Swapping side chains on a minibinder against a Salmonella fimbrial protein

The target, a type 1 fimbrial protein from Salmonella enterica: MMKKFVAGKGAAGLILAGLMVSSGAMAAAGDVVTGGSGTVKINVPLVTSTCTVTVPTEVNFGPINKNDLKPGDYLYKDFDITFSHCAGKTVQMATIDSAGGGRTNPDVLGNFNFPSDVSDSIKYFIQVNNPGGEITGGEVFFAGKTFNMSGQKPLIITPGDDDYKLSSTVTIRVTSREGLENVDSLSGSFTYNITYM

The starting binder, a helical protein of 91 residues: MKNYFLKDMNIETLKEFREEILEEAEKAKNAEGKEKTDGIQRLKEMIFDLYFDAQDYFGNNDPDSEEYKKFKELFEEIFKELTEIYLEVKK

A model of the two together, with the target as the first chain:
């Protein structure tokens, strides 16, 4: 048989010759599959977890058509503060409206930079959604826990778990559109201070 | 200047507003699905209005008067009542 030769055939040889022409371009038993070898790194960082609070730096209502605002409208936007590794720690959060002059009245109201708003027609307030026993202090408004925007009556928060979300809503109350004709945007702000008790 | 929400509040209009809110609470209590969700939202907004209208009353009237003291006592009772009803309907 001509072609052959090889001794390689002794059956074993033939099998060993494998297909000939195993001219080195073909995979053979024992060859490393492409991507079939490498190193896996195993990392185990060891840390001391610290109670950490994350507060959103802004709340954006997005563009609002002034012509769609009606007296009696309420606008809502989520405002969530997250606590990490704070389980069993009690903190207080004091909040102060920063945008307007004067004190808020009632103290739950925040102001916008709206100097032409002589009627106090657009204000905001912030309430905790579904407050449980982990929340005390604040304003008892509507049987809910509401941010006092004067720096008084801080919210008292005792997270039960290391991953805790204070779920809240910013509500804008609109009582009039007067004064908005030349206003291109409304902005407000408040400062917060979260401290251990 | 037009003011749709600064109507003069008094003891009689406070009681009338309470009855309107109770009627809406009963409707929401008996509703289901989207109708209930919308009713709960409307109920909440009516109670917000009651609160802020009462604050306007307090800012515009003499705190030493007998009528002011009666209004305040009645408002506090009503607001607590309506808040509890809202929480029950929301369940």
């Amino acid at each position: 048989m001509m072609k052959k030769f090889v001794a390689g055939k002794g059956a074993a040889g033939l099998i060993l010759a494998g297909l000939m022409v195993s001219s080195g371009a073909m995979a053979a038993a024992g060859d490393v599959v492409t991507g079939g070898s490498g190193t896996v790194k195993i990392n185990v960082p060891l840390v001391t977890s610290t109670c950490t609070v994350t507060v959103p730096t802004e709340v954006n209502f997005g563009p609002i058509n002034k012509n769609d605002l009606k007296p009696g409208d309420y606008l809502y936007k989520d405002f969530d503060i997250t606590f990490s590794h704070c389980a069993g720690k009690t903190v207080q959060m004091a909040t102060i409206d920063s945008a307007g002059g004067g004190r808020t009245n009632p103290d739950v109201l925040g102001n916008f930079n709206f100097p032409s708003d002589v009627s106090d027609s657009i204000k905001y307030f912030i309430q905790v959604n579904n407050p449980g026993g982990e929340i005390t202090g604040g304003e008892v408004f509507f049987a809910g826990k509401t941010f006092n925007m004067s720096g008084q009556k801080p919210l008292i928060i005792t997270p039960g778990d290391d991953d805790y979300k204070l779920s809240s809503t910013v509500t804008i109350r609109v009582t009039s559109r007067e004064g908005l004709e030349n206003v291109d945007s409304l902005s407000g702000s408040f400062t917060y201070n979260i401290t251990y008790m | 200047m037009k003011n749709y929400f600064l109507k003069d509040m008094n003891i009689e209009t406070l009681k009338e507003f309470r009855e309107e809110i109770l009627e809406e609470a009963e409707k929401a209590k008996n509703a289901e699905g989207k109708e209930k969700t919308d009713g709960i939202q409307r109920l909440k907004e009516m109670i917000f209005d009651l609160y802020f209208d009462a604050q306007d009353y307090f800012g515009n009237n003499d705190p030493d008067s007998e009528e002011y003291k009666k209004f305040k006592e009645l408002f506090e009772e009503i607001f607590k009542e309506l808040t509890e009803i809202y929480l029950e309907v929301k369940k």

The site was an aromatic patch on the target, formed by Tyr74, Tyr76, Phe125 and Phe141 on strands and Phe142 on a loop, with Arg173 alongside. The binder laid helix 3 across it, supported by helices 1 and 4. Every structure and outcome here was computed, and none was measured. Each mutant was built from and compared with the parent sequence, meaning the best binder up to that point.

Tyr4Asp/Lys44Trp/Glu45Tyr/Leu87Phe was far inferior by the score. In helix 3 of the parent, Lys44 had rested on target Tyr76 and Phe142, and Glu45 had hydrogen-bonded to target Tyr76. The mutant could not be placed reliably. Two bulky rings may have crowded that edge, though the other swaps could also have contributed.

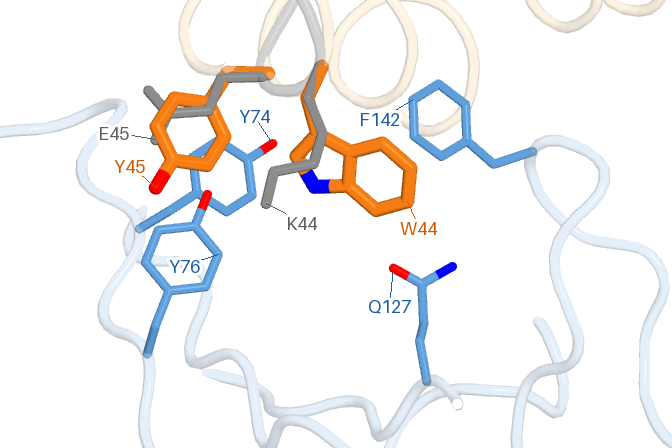
Lys44Trp and Glu45Tyr overlaid on the parent's pose near target Tyr74, Tyr76 and Phe142, with old side chains gray, new ones orange and target residues blue. Each close-up shows one of several predicted models, with close polar atoms joined by dashes; the description keeps to bonds found in a majority of the models.

Tyr4Val/Phe5Thr/Ile47Leu/Phe52Trp was predicted to weaken binding. Shrinking Phe5 in helix 1 gave up its contact with target Pro71, Gly72 and Thr175. In helix 3, Leu47 lost touch with target Phe142, and Trp52 reached target Lys123 but left Pro106 and Phe141. The lost packing was a plausible cause.

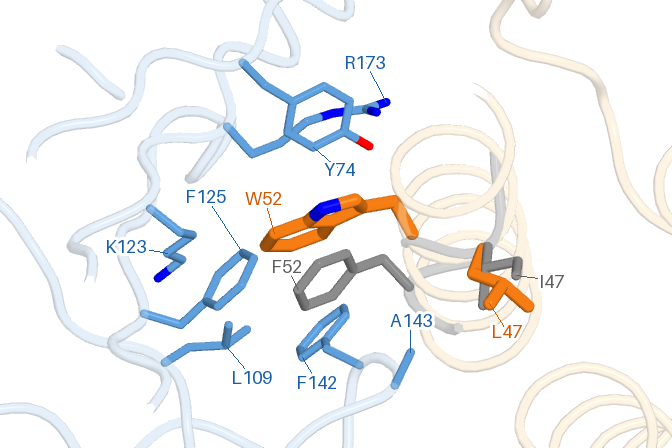
Phe52Trp and Ile47Leu with target Leu109, Lys123, Phe125, Phe142 and Arg173.

Phe48Tyr was superior by the score and became the parent sequence. This helix 3 ring stayed against target Tyr74, Phe125, Phe141 and Phe142, while its new hydroxyl hydrogen-bonded to target Gln127. The single swap probably helped by adding a polar bond without sacrificing aromatic packing.

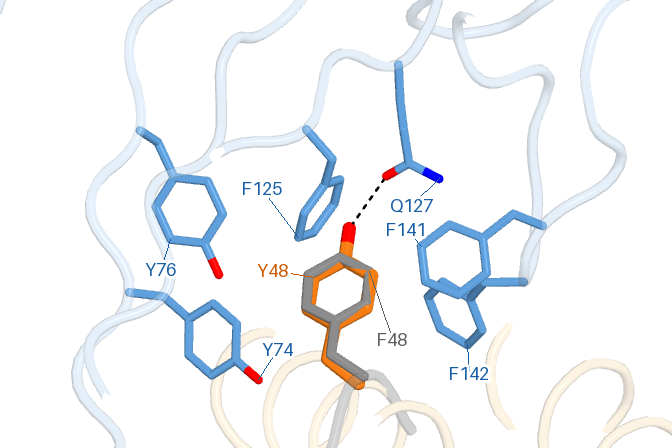
Phe48Tyr among target Tyr74, Phe125, Gln127, Phe141 and Phe142.

Leu6Glu/Ile47Leu/Tyr48Phe/Thr83Pro came out inferior by the score. Returning to Phe48 removed the hydrogen bond to target Gln127, and Glu6 dropped the leucine's contact with target Pro71 and Thr175. Pro83 still touched target Phe142, but proline, lacking a backbone NH, may have strained helix 4.

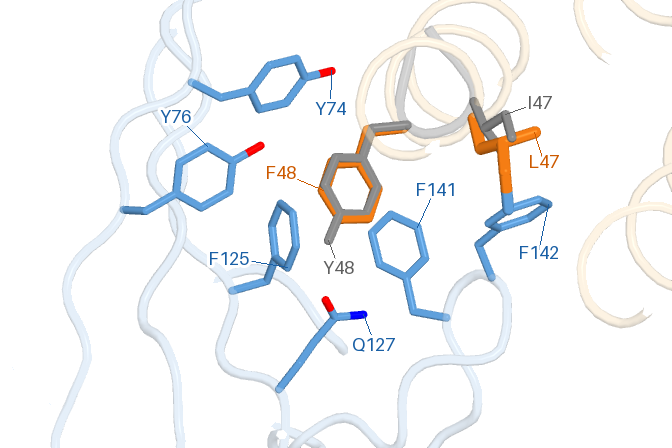
Tyr48Phe and Ile47Leu near target Tyr74, Gln127 and Phe142.

For Met1Ala/Leu6Met/Gln55Lys/Leu87Arg, the prediction was weaker binding. At the binder's N-terminal end, position 1 let go of target Gly72, and position 6 of target Pro71 and Thr175. Lys55 and Arg87 kept the old contacts but found no salt bridge, so their charges apparently offered little in return.

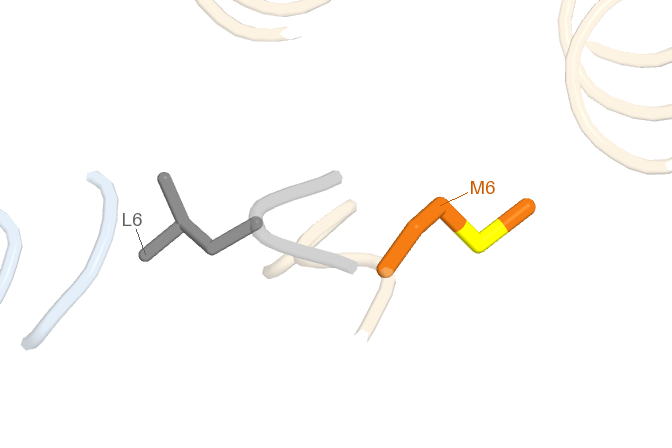
Leu6Met, with the old binder overlaid on the new pose and no target residue near enough to draw.

Met1Arg/Gln41Phe/Glu45Tyr/Tyr48Phe was predicted to weaken binding sharply. No dependable pose emerged. In the parent, Gln41 and Glu45 had hydrogen-bonded to target Tyr76, and Tyr48 to target Gln127, so disturbing this polar edge of helix 3 all at once may have been too costly.

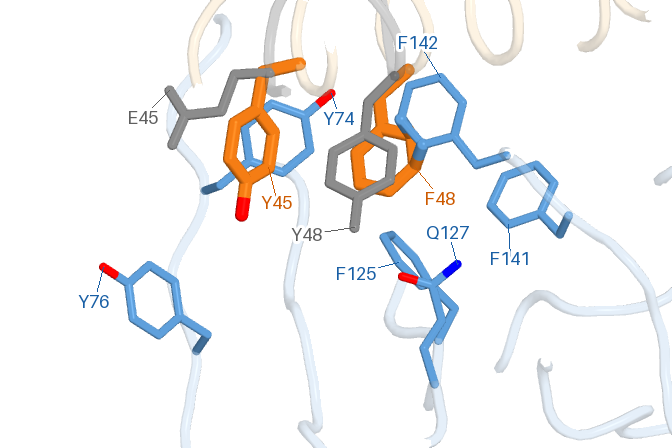
Tyr48Phe and Glu45Tyr beside target Tyr74, Tyr76 and Gln127.

By the score, Asn3Ala/Phe52His was far inferior, and its placement was uncertain. Asn3 had only grazed target Pro71, whereas Phe52 had nestled against target Leu109, Phe125, Phe141 and Arg173. The smaller, more polar histidine was the likelier culprit, though it was not tested alone.

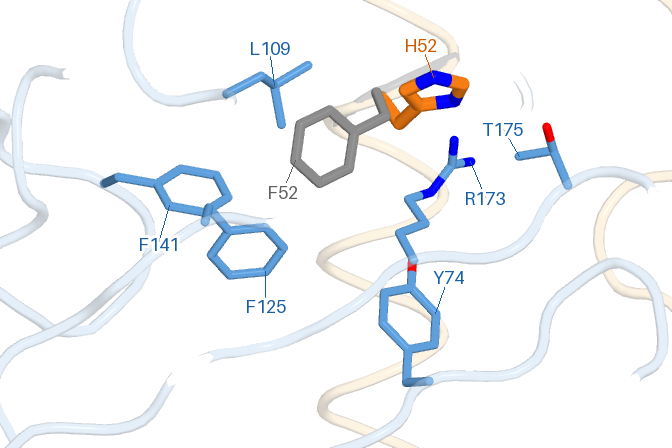
Phe52His overlaid on the parent's pose by target Leu109, Phe125, Phe141 and Arg173.

Tyr48Val/Thr83Tyr was predicted to bind much more weakly, with no convincing arrangement on the target. Valine could hardly fill the space Tyr48 had occupied or reach target Gln127. In helix 4, tyrosine may also have been too large where Thr83 had met target Phe142 and Ala143.

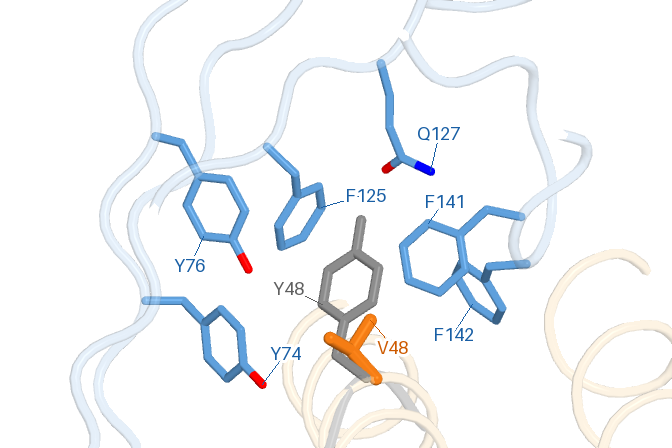
Tyr48Val overlaid on the parent's pose among target Tyr74, Phe125, Gln127 and Phe141.

Gln55His/Asp56Leu/Asn60Arg/Leu87His was predicted to strengthen binding, and all four swaps were kept. Positions 56 and 60, late in helix 3, had made no lasting target contact. Now Leu56 lay against target Leu109 and Lys123, and Arg60 formed a salt bridge with target Asp120. His55 settled on target Val108 and Leu109, away from Pro106, while His87 only brushed the target. The pose shifted, and binder Gln41 lost its bond to target Tyr76. The extended interface probably outweighed such losses, but no single swap could be credited.

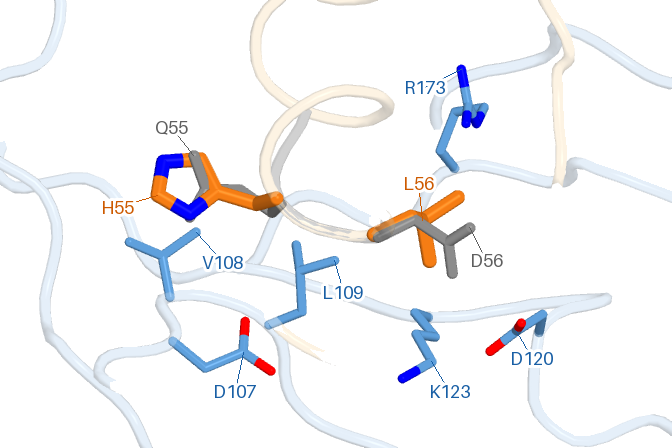
Gln55His and Asp56Leu near target Val108, Leu109 and Lys123, with the old binder overlaid on the new pose.

Tyr48Arg proved far inferior by the score. Arginine still touched target Tyr74 and Phe141 and gained a hydrogen bond to Tyr76, but it lost target Phe125 and Phe142. A flexible, charged chain seemed a poor substitute for a ring in this aromatic pocket.

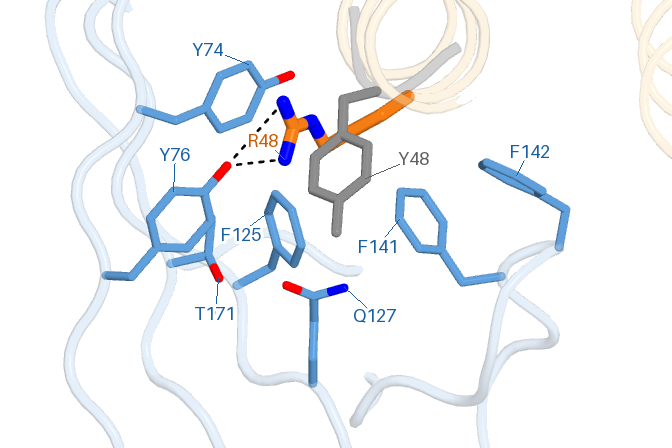
Tyr48Arg with target Tyr74, Tyr76, Phe125, Phe141 and Phe142.

Ile47Leu/Phe52Tyr was superior by the score, and the pair entered the parent sequence. Leu47 touched target Phe142 as isoleucine had. Tyr52 kept the phenylalanine's packing and added a hydrogen bond to the backbone of target Lys123, while binder His55 gained one to target Asp107. The hydroxyl was an appealing explanation, although it was not isolated from Leu47.

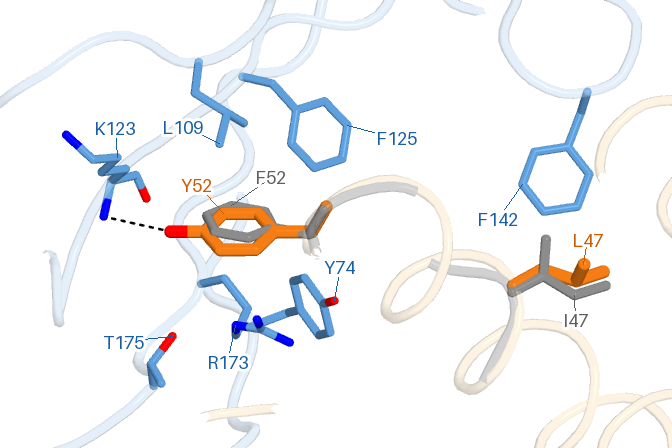
Phe52Tyr and Ile47Leu with target Leu109, Lys123, Phe125, Phe142 and Arg173.

With Tyr52Gln, predicted binding weakened greatly, and the binder had no trustworthy pose. Glutamine could offer hydrogen bonds but no broad face to lay against target Leu109, Phe125 and Arg173. This lone swap suggested that the ring itself mattered.

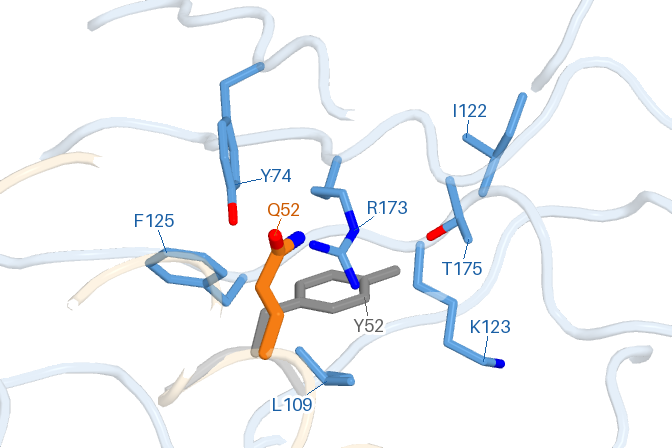
Tyr52Gln overlaid on the parent's pose near target Leu109, Lys123, Phe125 and Arg173.

Tyr48Phe/Tyr52Phe/His55Gln/Phe58Leu was far inferior by the score. Much of the packing survived, and Leu58 gained a backbone hydrogen bond with target Asn105. However, positions 48, 52 and 55 lost their hydrogen bonds to target Gln127, Lys123 and Asp107, respectively, and Phe48 touched less of its pocket. Together, these losses probably explained the drop.

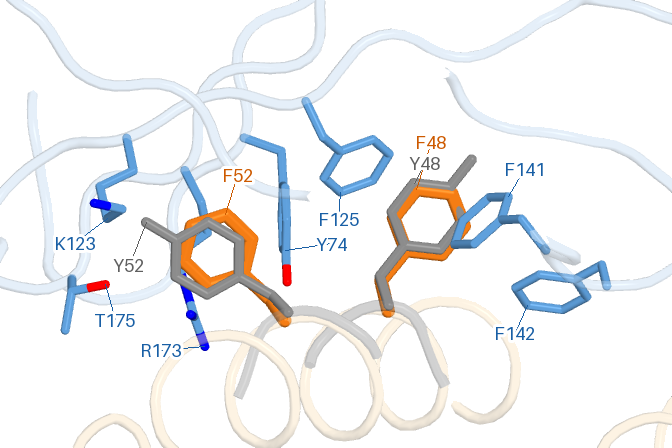
Tyr48Phe and Tyr52Phe among target Tyr74, Lys123, Phe125 and Phe141.

Tyr48Arg, this time on the updated parent sequence, was predicted to weaken binding severely. No reliable pose remained. Tyr48 had spanned the target's aromatic patch and bonded to Gln127, and the parent's added swaps evidently could not make up for its loss.

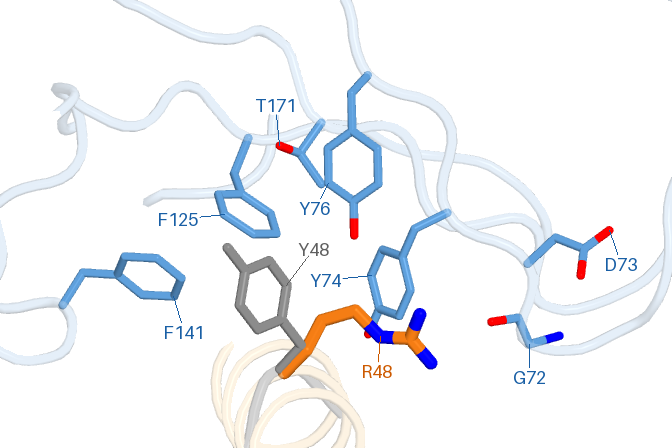
Tyr48Arg overlaid on the parent's pose beside target Tyr74, Tyr76, Phe125 and Phe141.

Leu56Tyr/Arg60Lys/Phe79Tyr/His87Phe scored as far inferior, leaving the pose in doubt. Tyrosine may have crowded target Leu109 and Lys123, and lysine may not have matched arginine's bonds to target Asp120 and the Ser119 backbone. In helix 4, Tyr79 added a hydroxyl where phenylalanine had met target Phe141 and Phe142. These effects could not be separated.

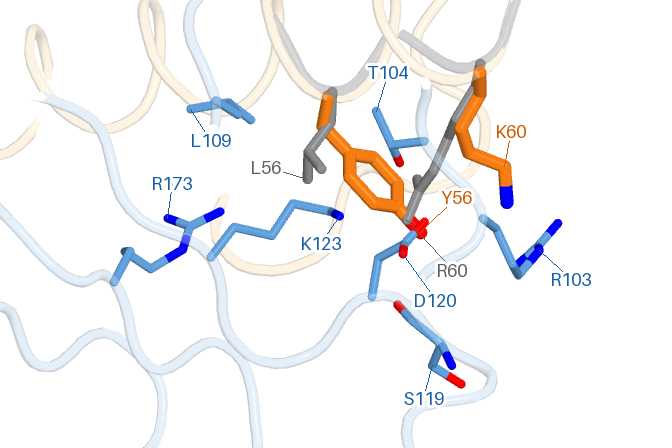
Leu56Tyr and Arg60Lys overlaid on the parent's pose near target Leu109, Ser119, Asp120 and Lys123.

The best design carried Ile47Leu/Phe48Tyr/Phe52Tyr/Gln55His/Asp56Leu/Asn60Arg/Leu87His. It was far superior to the start by the score, with a confidently predicted interface.

Its sequence: MKNYFLKDMNIETLKEFREEILEEAEKAKNAEGKEKTDGIQRLKEMLYDLYYDAHLYFGRNDPDSEEYKKFKELFEEIFKELTEIYHEVKK

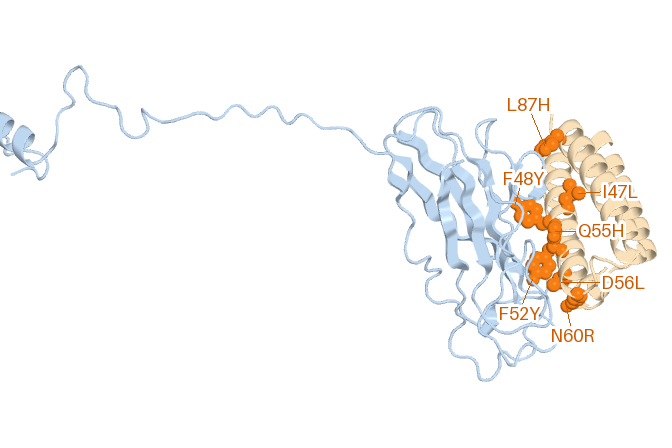
The whole final complex, with the target pale blue, the binder pale orange and side chains that differ from the start as orange spheres.

Against this target, the predictions favored an interface carried by helix 3, with tyrosines at binder positions 48 and 52. Their rings covered the target's aromatic patch and Leu109, and their hydroxyls reached target Gln127 and the Lys123 backbone. The favored design also had histidine at 55 by target Asp107, leucine at 56 on target Leu109, and arginine at 60 opposite target Asp120. Binder Asp49 and Asp53 paired with target Arg173, while Leu47, Tyr51, Phe79, Thr83 and Tyr86 packed around target Phe141 and Phe142.

The predictions argued most clearly against arginine at binder position 48 and glutamine at 52. Less certainly, because these came in combinations, they disfavored valine at 48, histidine or tryptophan at 52, bulky rings at 41, 44, 45 and 56, and giving up the helix 1 contacts.